A binder for this site has to cover exposed tryptophan and tyrosine rings on a set of strands and loops, while accommodating the charged side chains scattered among them. The target was a YdhG-like domain-containing protein from Micrococcaceae, possibly a single domain of it, and the binder was a helical minibinder of 74 residues. All structures and binding changes here came from computational prediction, not from experiments.

Target sequence: MDQGLVLLEEIRALPTPLEESIKWRNPYFDYNGAVVKWYVAKAWLNVYFYKGYLLEDSEGLFEQTDDLRIRTVKITQARPLDRVSFAALLDAAVQLNTPGG

Starting binder: SPRAIIRRHIEEVAKKAGEAAKKVKSKEEFEEVGDDAYDELVEKVIKEGVEEAWSNKIPAYLDLMEDLIREYAQ

The two are predicted to dock like this:
């Protein structure tokens, strides 16, 4: 299955629907502000968690970075999406933007 | 440094895109200018071999480029 389609399935499976839009030729997913943005290249798909610095990355999905806030999950043919771990991160990211909890 | 290379290309691409943006008459035309700028920047990043540094900070670089495009379009 196309990893972009798998990723989209996970986002749309959330109990909280995210607002979808296109900018810079790539999809953006918002809920009370930025939740995730993804950028597509020939050899990889990167998912950027806008408040990733606040998330617990128990399974080590995030790339190393010196960015203070944004965390990245990189998906390649050799490293396909870990759907269970990703879904947990995605749910936590939506909760960060959820008023009153 | 890879970051300096990326910022230099952002400046160059944004200047060109800003000139094109002076001619646009709609939001849709401005979005097309932005999409073309994105394509050009990505091509330069790959050519310079700085894709790793780029991929770590794409949102920040694109925010910078958009600001510069709007400034050059004035």
């Amino acid at each position: 299955m196309d990893q972009g389609l798998v990723l989209l399935e996970e986002i749309r499976a959330l109990p909280t629907p995210l607002e979808e839009s296109i900018k810079w030729r790539n999809p953006y997913f918002d809920y009370n502000g930025a939740v995730v943005k993804w950028y597509v290249a020939k050899a990889w798909l990167n998912v950027y968690f806008y408040k990733g610095y606040l998330l617990e990355d128990s399974e080590g999905l995030f790339e190393q970075t010196d960015d203070l806030r944004i965390r990245t999950v990189k998906i390649t043919q050799a490293r396909p999406l870990d759907r269970v771990s990703f879904a947990a991160l995605l749910d936590a990211a939506v909760q960060l933007n959820t008023p009153g909890g | 440094s890879p970051r300096a290379i990326i910022r230099r290309h952002i400046e160059e691409v944004a200047k060109k895109a800003g000139e094109a943006a002076k001619k646009v008459k709609s939001k849709e035309e401005f979005e097309e200018v932005g999409d073309d700028a994105y394509d050009e920047l990505v091509e330069k990043v790959i050519k310079e071999g700085v894709e790793e540094a780029w991929s770590n900070k794409i949102p920040a670089y694109l925010d910078l480029m958009e600001d510069l495009i709007r400034e050059y379009a004035q």

In the starting model, the binder's second helix lay against target W24, R25 and N26. Its third helix crossed target Y39, W44 and Y48 and reached back to W24. Every swap below was made in the binder, on the best design so far.

The first trial, V24A, shortened a loop valine that had no steady contact with the target. The variant outperformed the starting design in silico and was kept. The alanine made no steady contact either, but binder W54 gained a hydrogen bond to target Y39 and binder P59 met target K37. The effect was probably indirect, perhaps through the seating of the helices.

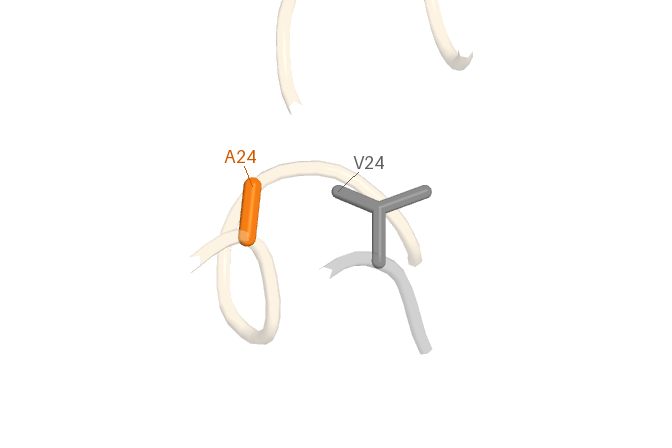
V24A, with no target residue near enough to draw; close-ups show the old side chain in gray, the new one in orange and target residues in blue. These views use one predicted model apiece and draw its polar contacts as dashes; the text follows the consensus of the predictions, so the two can differ.

E48D shortened a second-helix glutamate that also lacked a steady partner on the target. Predicted binding was weaker, so the glutamate stayed. The aspartate found no partner, and binder W54 lost its hold on target Y39. Aspartate is less favorable in helices, which may have mattered.

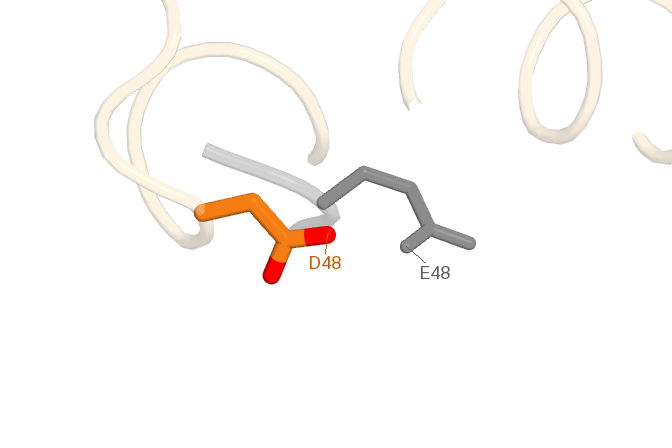
E48D, with no target residue within drawing range.

E66R reversed the charge of a third-helix glutamate that formed a salt bridge with target K23 and rested on target W24. It was inferior by the score and was dropped. Arginine still lay against the tryptophan, but the salt bridge was gone, and a positive charge is likely a poor neighbor for lysine.

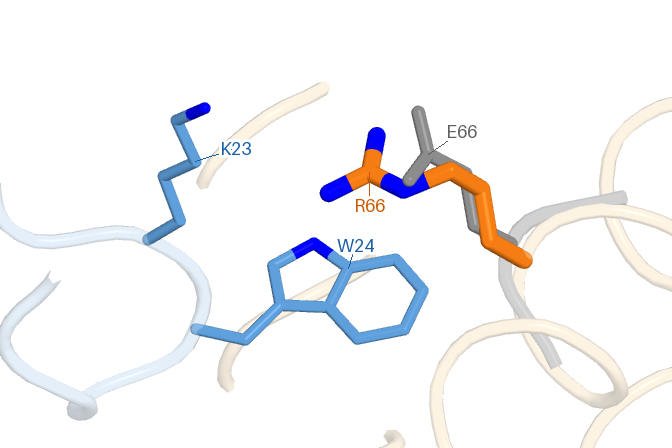
E66R with target K23 and W24.

L62H replaced a third-helix leucine that only grazed target N26, Y28 and K37. This variant underperformed and was set aside. Histidine contacted target W24 and hydrogen-bonded to target K37, while binder W54 lost its bond to target Y39. The new polar contact may not have repaid the cost of placing a polar ring at a hydrophobic position.

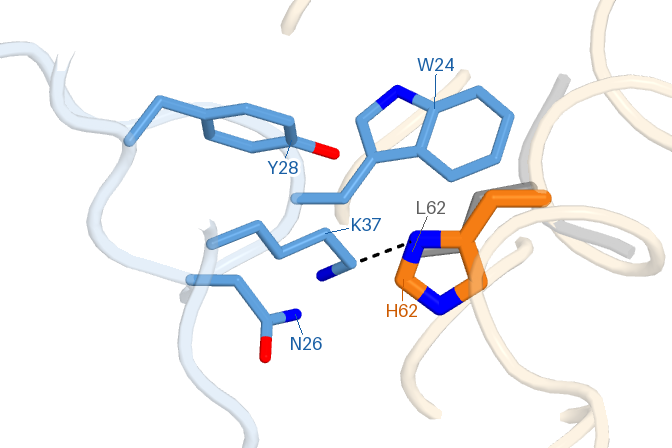
L62H among target W24, N26, Y28 and K37.

G34K+V42L enlarged two second-helix residues, a glycine that brushed target W24 and a valine that brushed target Y39. Predicted binding was far weaker, and the pair was rejected. The model could no longer place the binder with confidence. Crowding was a plausible cause, though this trial could not assign it to either swap.

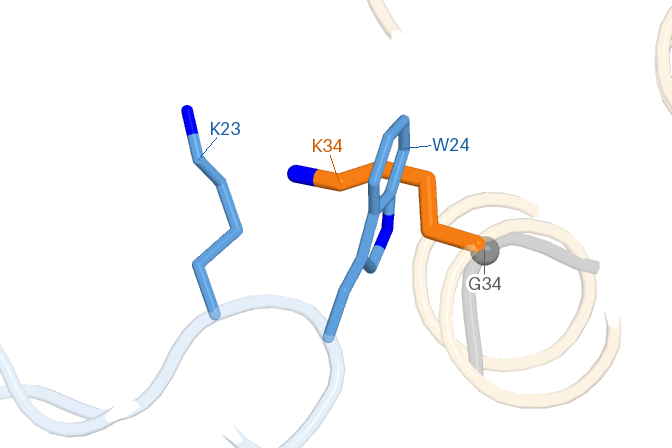
G34K laid onto the earlier design's pose, beside target K23 and W24.

R3K+I58K changed a first-helix arginine paired with target D66 and a third-helix isoleucine lying on target Y39 and Y48. The result was far inferior by the score and was discarded. No reliable complex emerged. Lysine at 58 would bring a positive charge near target K37, a likely liability, although R3K could also have contributed.

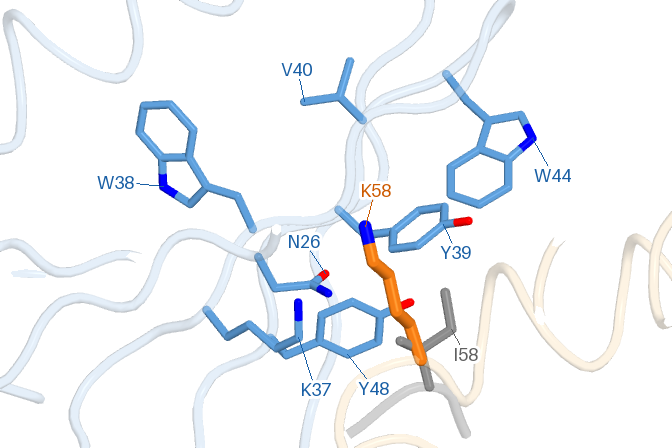
I58K laid onto the earlier design's pose, with target K37, Y39, W44 and Y48 among the residues drawn.

F30E+D35E altered the second helix, where F30 touched target W24 and D35 lay against target R25, hydrogen-bonding to its backbone. The pair underperformed badly in silico and was not kept. Its binding mode was uncertain. Either trading an aromatic ring for a charge or lengthening the aspartate could have unsettled this edge of the site.

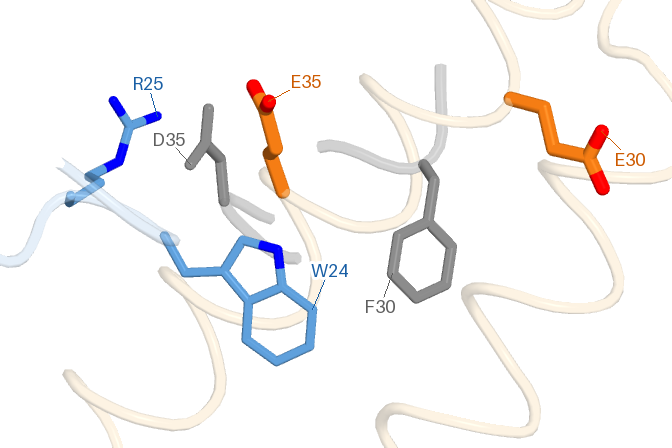
F30E+D35E laid onto the earlier design's pose, with target W24 and R25.

E66D shortened the glutamate that contacted target K23 and W24, preserving its charge. Predicted binding weakened, and the swap was dropped. Aspartate touched the tryptophan but made no salt bridge, suggesting that reach mattered as well as charge.

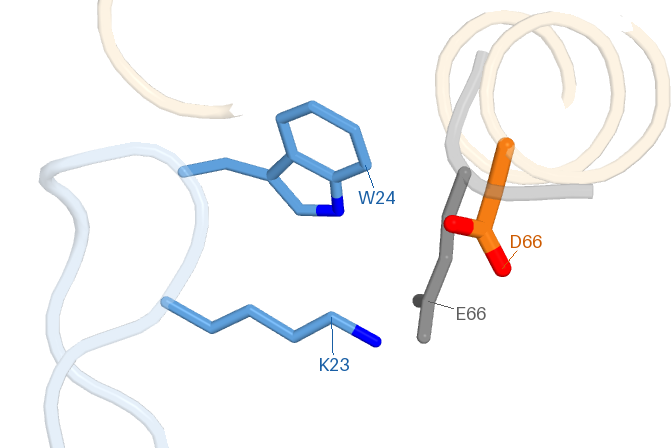
E66D beside target K23 and W24.

Y38Q replaced a second-helix tyrosine nestled against target R25, N26 and Y39. The variant was far inferior by the score, so tyrosine remained. No dependable pose was found. Glutamine can form hydrogen bonds, but it presumably could not replace the broad ring spanning the target's loop and strands.

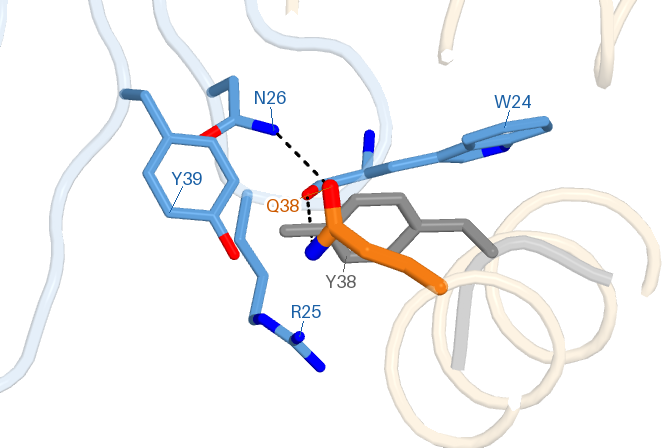
Y38Q with target W24, R25, N26 and Y39.

E66A cut the glutamate beside target K23 and W24 down to a methyl group. It underperformed the best design so far and was left behind. Alanine still touched the tryptophan but could not pair with the lysine. As with arginine and aspartate, the missing salt bridge was the likely cost.

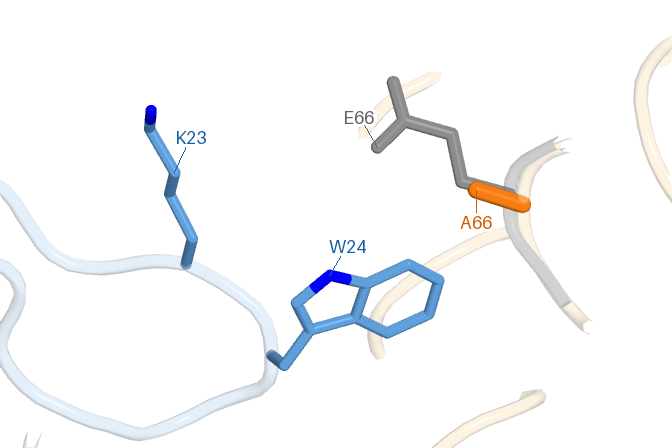
E66A near target K23 and W24.

E66F offered an aromatic ring in place of the same glutamate, the partner of target K23 and W24. Predicted binding fell sharply, and the swap was rejected. The complex could not be modelled confidently. Beyond removing the salt bridge, the rigid ring may have crowded the tryptophan.

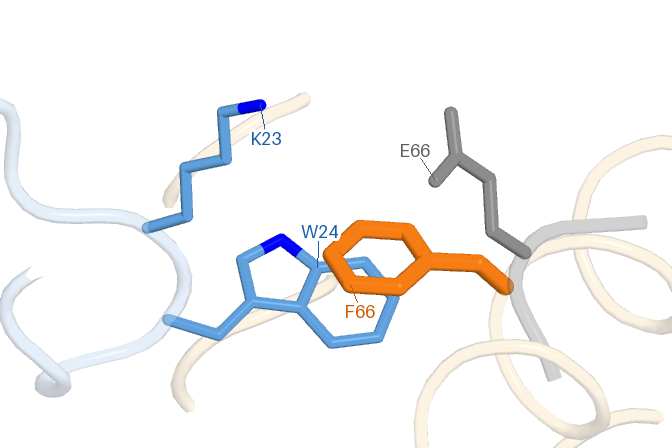
E66F next to target K23 and W24.

E66Y put a ring bearing a hydroxyl at that contact with target K23 and W24. It was far inferior by the score and was also discarded. The pose was again uncertain, consistent with a position that tolerates aromatic bulk poorly, with or without a polar tip.

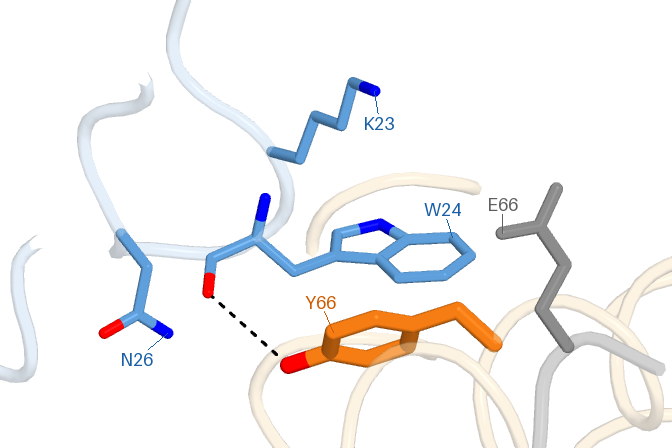
E66Y with target K23, W24 and N26.

W54F reduced a third-helix tryptophan that both leaned on and hydrogen-bonded to target Y39. Predicted binding was essentially unchanged, and tryptophan was retained. Phenylalanine preserved the ring contact, while binder E51 took up a hydrogen bond to that tyrosine. The tryptophan's own bond therefore seemed replaceable.

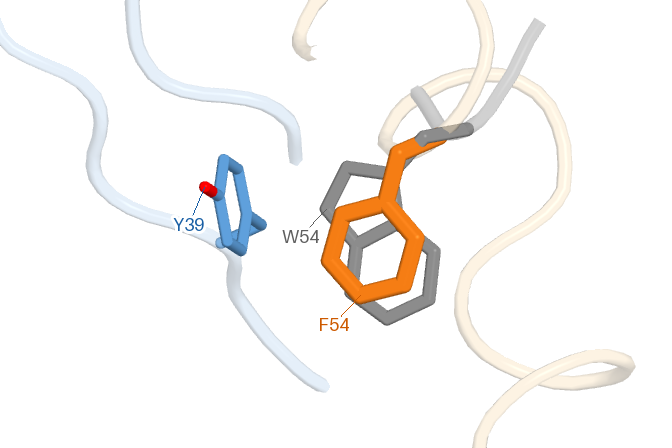
W54F against target Y39.

G34K+V45L combined two second-helix swaps, at the glycine skimming target W24 and at a valine with no steady target contact. The pair was superior by the score and became the best design so far. Lysine lay against the tryptophan, the leucine stayed clear of the target, and binder D35 and D36 gained salt bridges to target R25. Lysine's methylene groups can cover an indole ring, and both swaps favor helix formation, but neither was tested alone. That G34K was tolerated here cast suspicion on V42L in the earlier pairing.

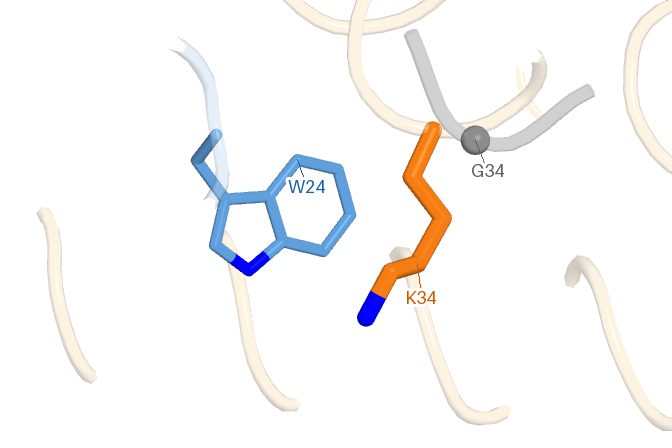
G34K beside target W24.

L62M changed the leucine that by now sat against target W24 and Y39. The variant underperformed by a wide margin and was dropped. Methionine kept only the tryptophan contact; binder S55 also lost a backbone hydrogen bond to target N46, and binder I58 slipped off target W44. Together with L62H, this suggested that leucine's branched, nonpolar shape helped seat the third helix.

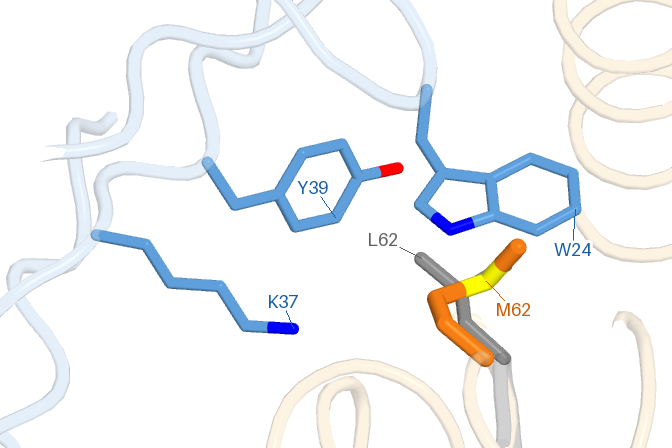
L62M among target W24, K37 and Y39.

D36W+S55D replaced an aspartate paired with target R25 and a third-helix serine that touched target W44, its backbone hydrogen-bonding to target N46 and Y48. Predicted binding was much weaker, and neither swap was kept. There was no trustworthy pose to inspect. A lost salt bridge, a charge forced into a close contact, or both could have been responsible.

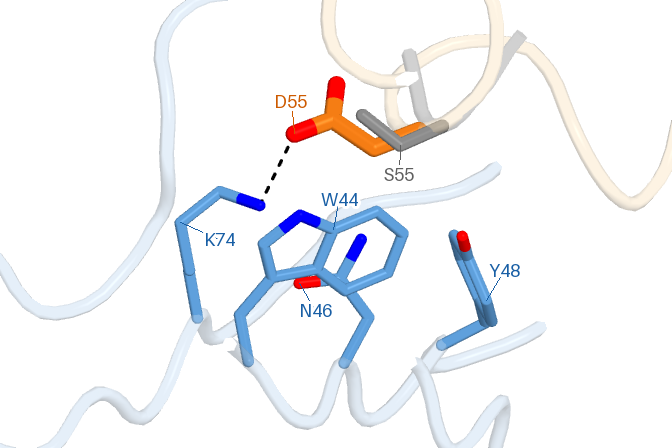
S55D with target W44, N46, Y48 and K74.

S55Y enlarged only that serine, at its contact with target W44, N46 and Y48. The variant was far inferior by the score and was rejected. It too lacked a convincing placement. Backbone hydrogen bonds require a close approach, which a larger side chain probably obstructed.

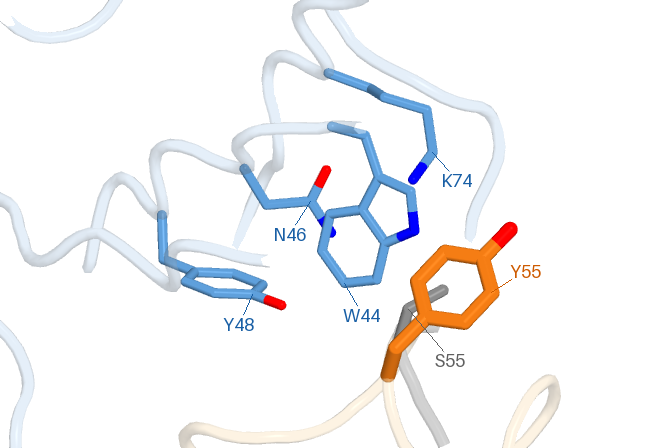
S55Y amid target W44, N46, Y48 and K74.

I58H replaced the isoleucine then resting on target Y39, W44 and Y48. It greatly outperformed the best design so far in silico and was carried forward. Histidine stayed against both tyrosines and hydrogen-bonded to target K37. Binder E51 gained a hydrogen bond to target Y39 and binder E52 reached target W44, although binder D35 and D36 lost some bonds to the target loop. A neutral histidine can lie against aromatic rings while accepting a hydrogen bond from lysine. That could explain why it suited a position where the charged lysine, in R3K+I58K, apparently did not.

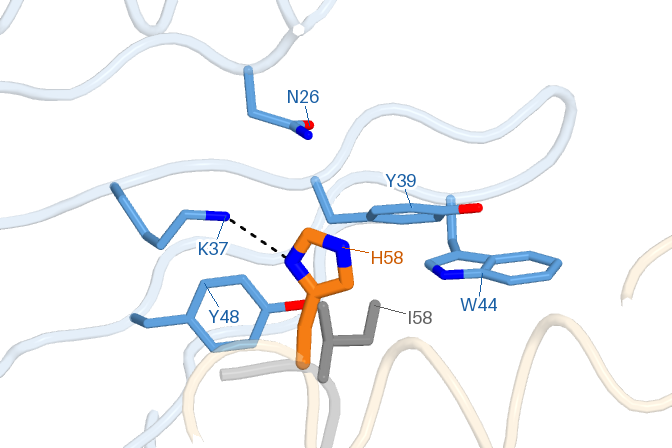
I58H with target N26, K37, Y39, W44 and Y48.

E51A truncated the third-helix glutamate that now hydrogen-bonded to target Y39 and lay along both that ring and target W44. Predicted binding dropped steeply, so the glutamate stayed. The model gave no confident arrangement, probably because alanine supplied neither the hydrogen bond acceptor nor the length to cover the rings.

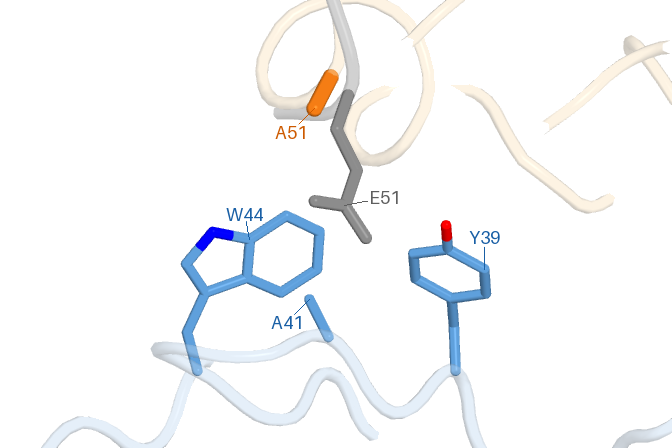
E51A near target Y39, A41 and W44.

The best design overall carried V24A+G34K+V45L+I58H. It was far superior to the starting design by the score, and its interface was predicted with confidence.

Final binder: SPRAIIRRHIEEVAKKAGEAAKKAKSKEEFEEVKDDAYDELVEKLIKEGVEEAWSNKHPAYLDLMEDLIREYAQ

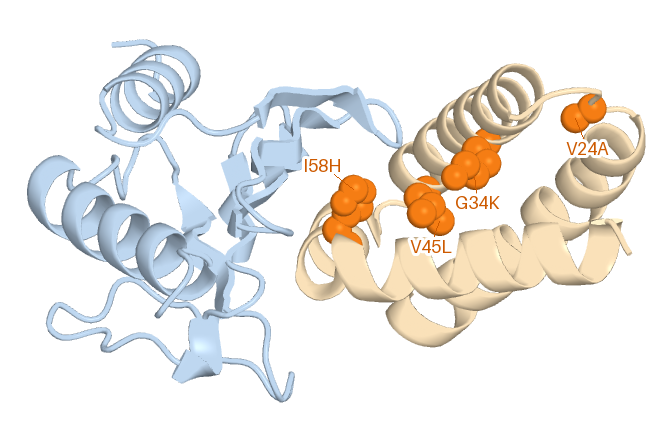
The final complex, with the target in pale blue, the binder in pale orange and side chains that differ from the start as orange spheres.

Against this target's strands, the predictions favor a close-fitting third helix. Binder position 58 was best served by histidine, lying on target Y39 and Y48 and bonding to target K37. Binder 55 favored a small serine that let the backbone reach target N46 and Y48. Binder 51 called for a long hydrogen bond acceptor beside target Y39, and either aromatic ring tried at binder 54 served against that tyrosine.

Around target W24 and R25, the predictions favor tyrosine at binder 38, branched leucine at 62 and glutamate at 66, although the glutamate's salt bridge to target K23 was absent from the final model. Binder D35 and D39 paired with target R25, and binder K34 covered target W24, though none was tested alone. The predictions argue against aromatic bulk at binder 55 or 66, shortening 51 or 66, and removing the ring at 38. Less certainly, since these swaps came in pairs, they discourage a positive charge at binder 58 and a larger side chain at 42.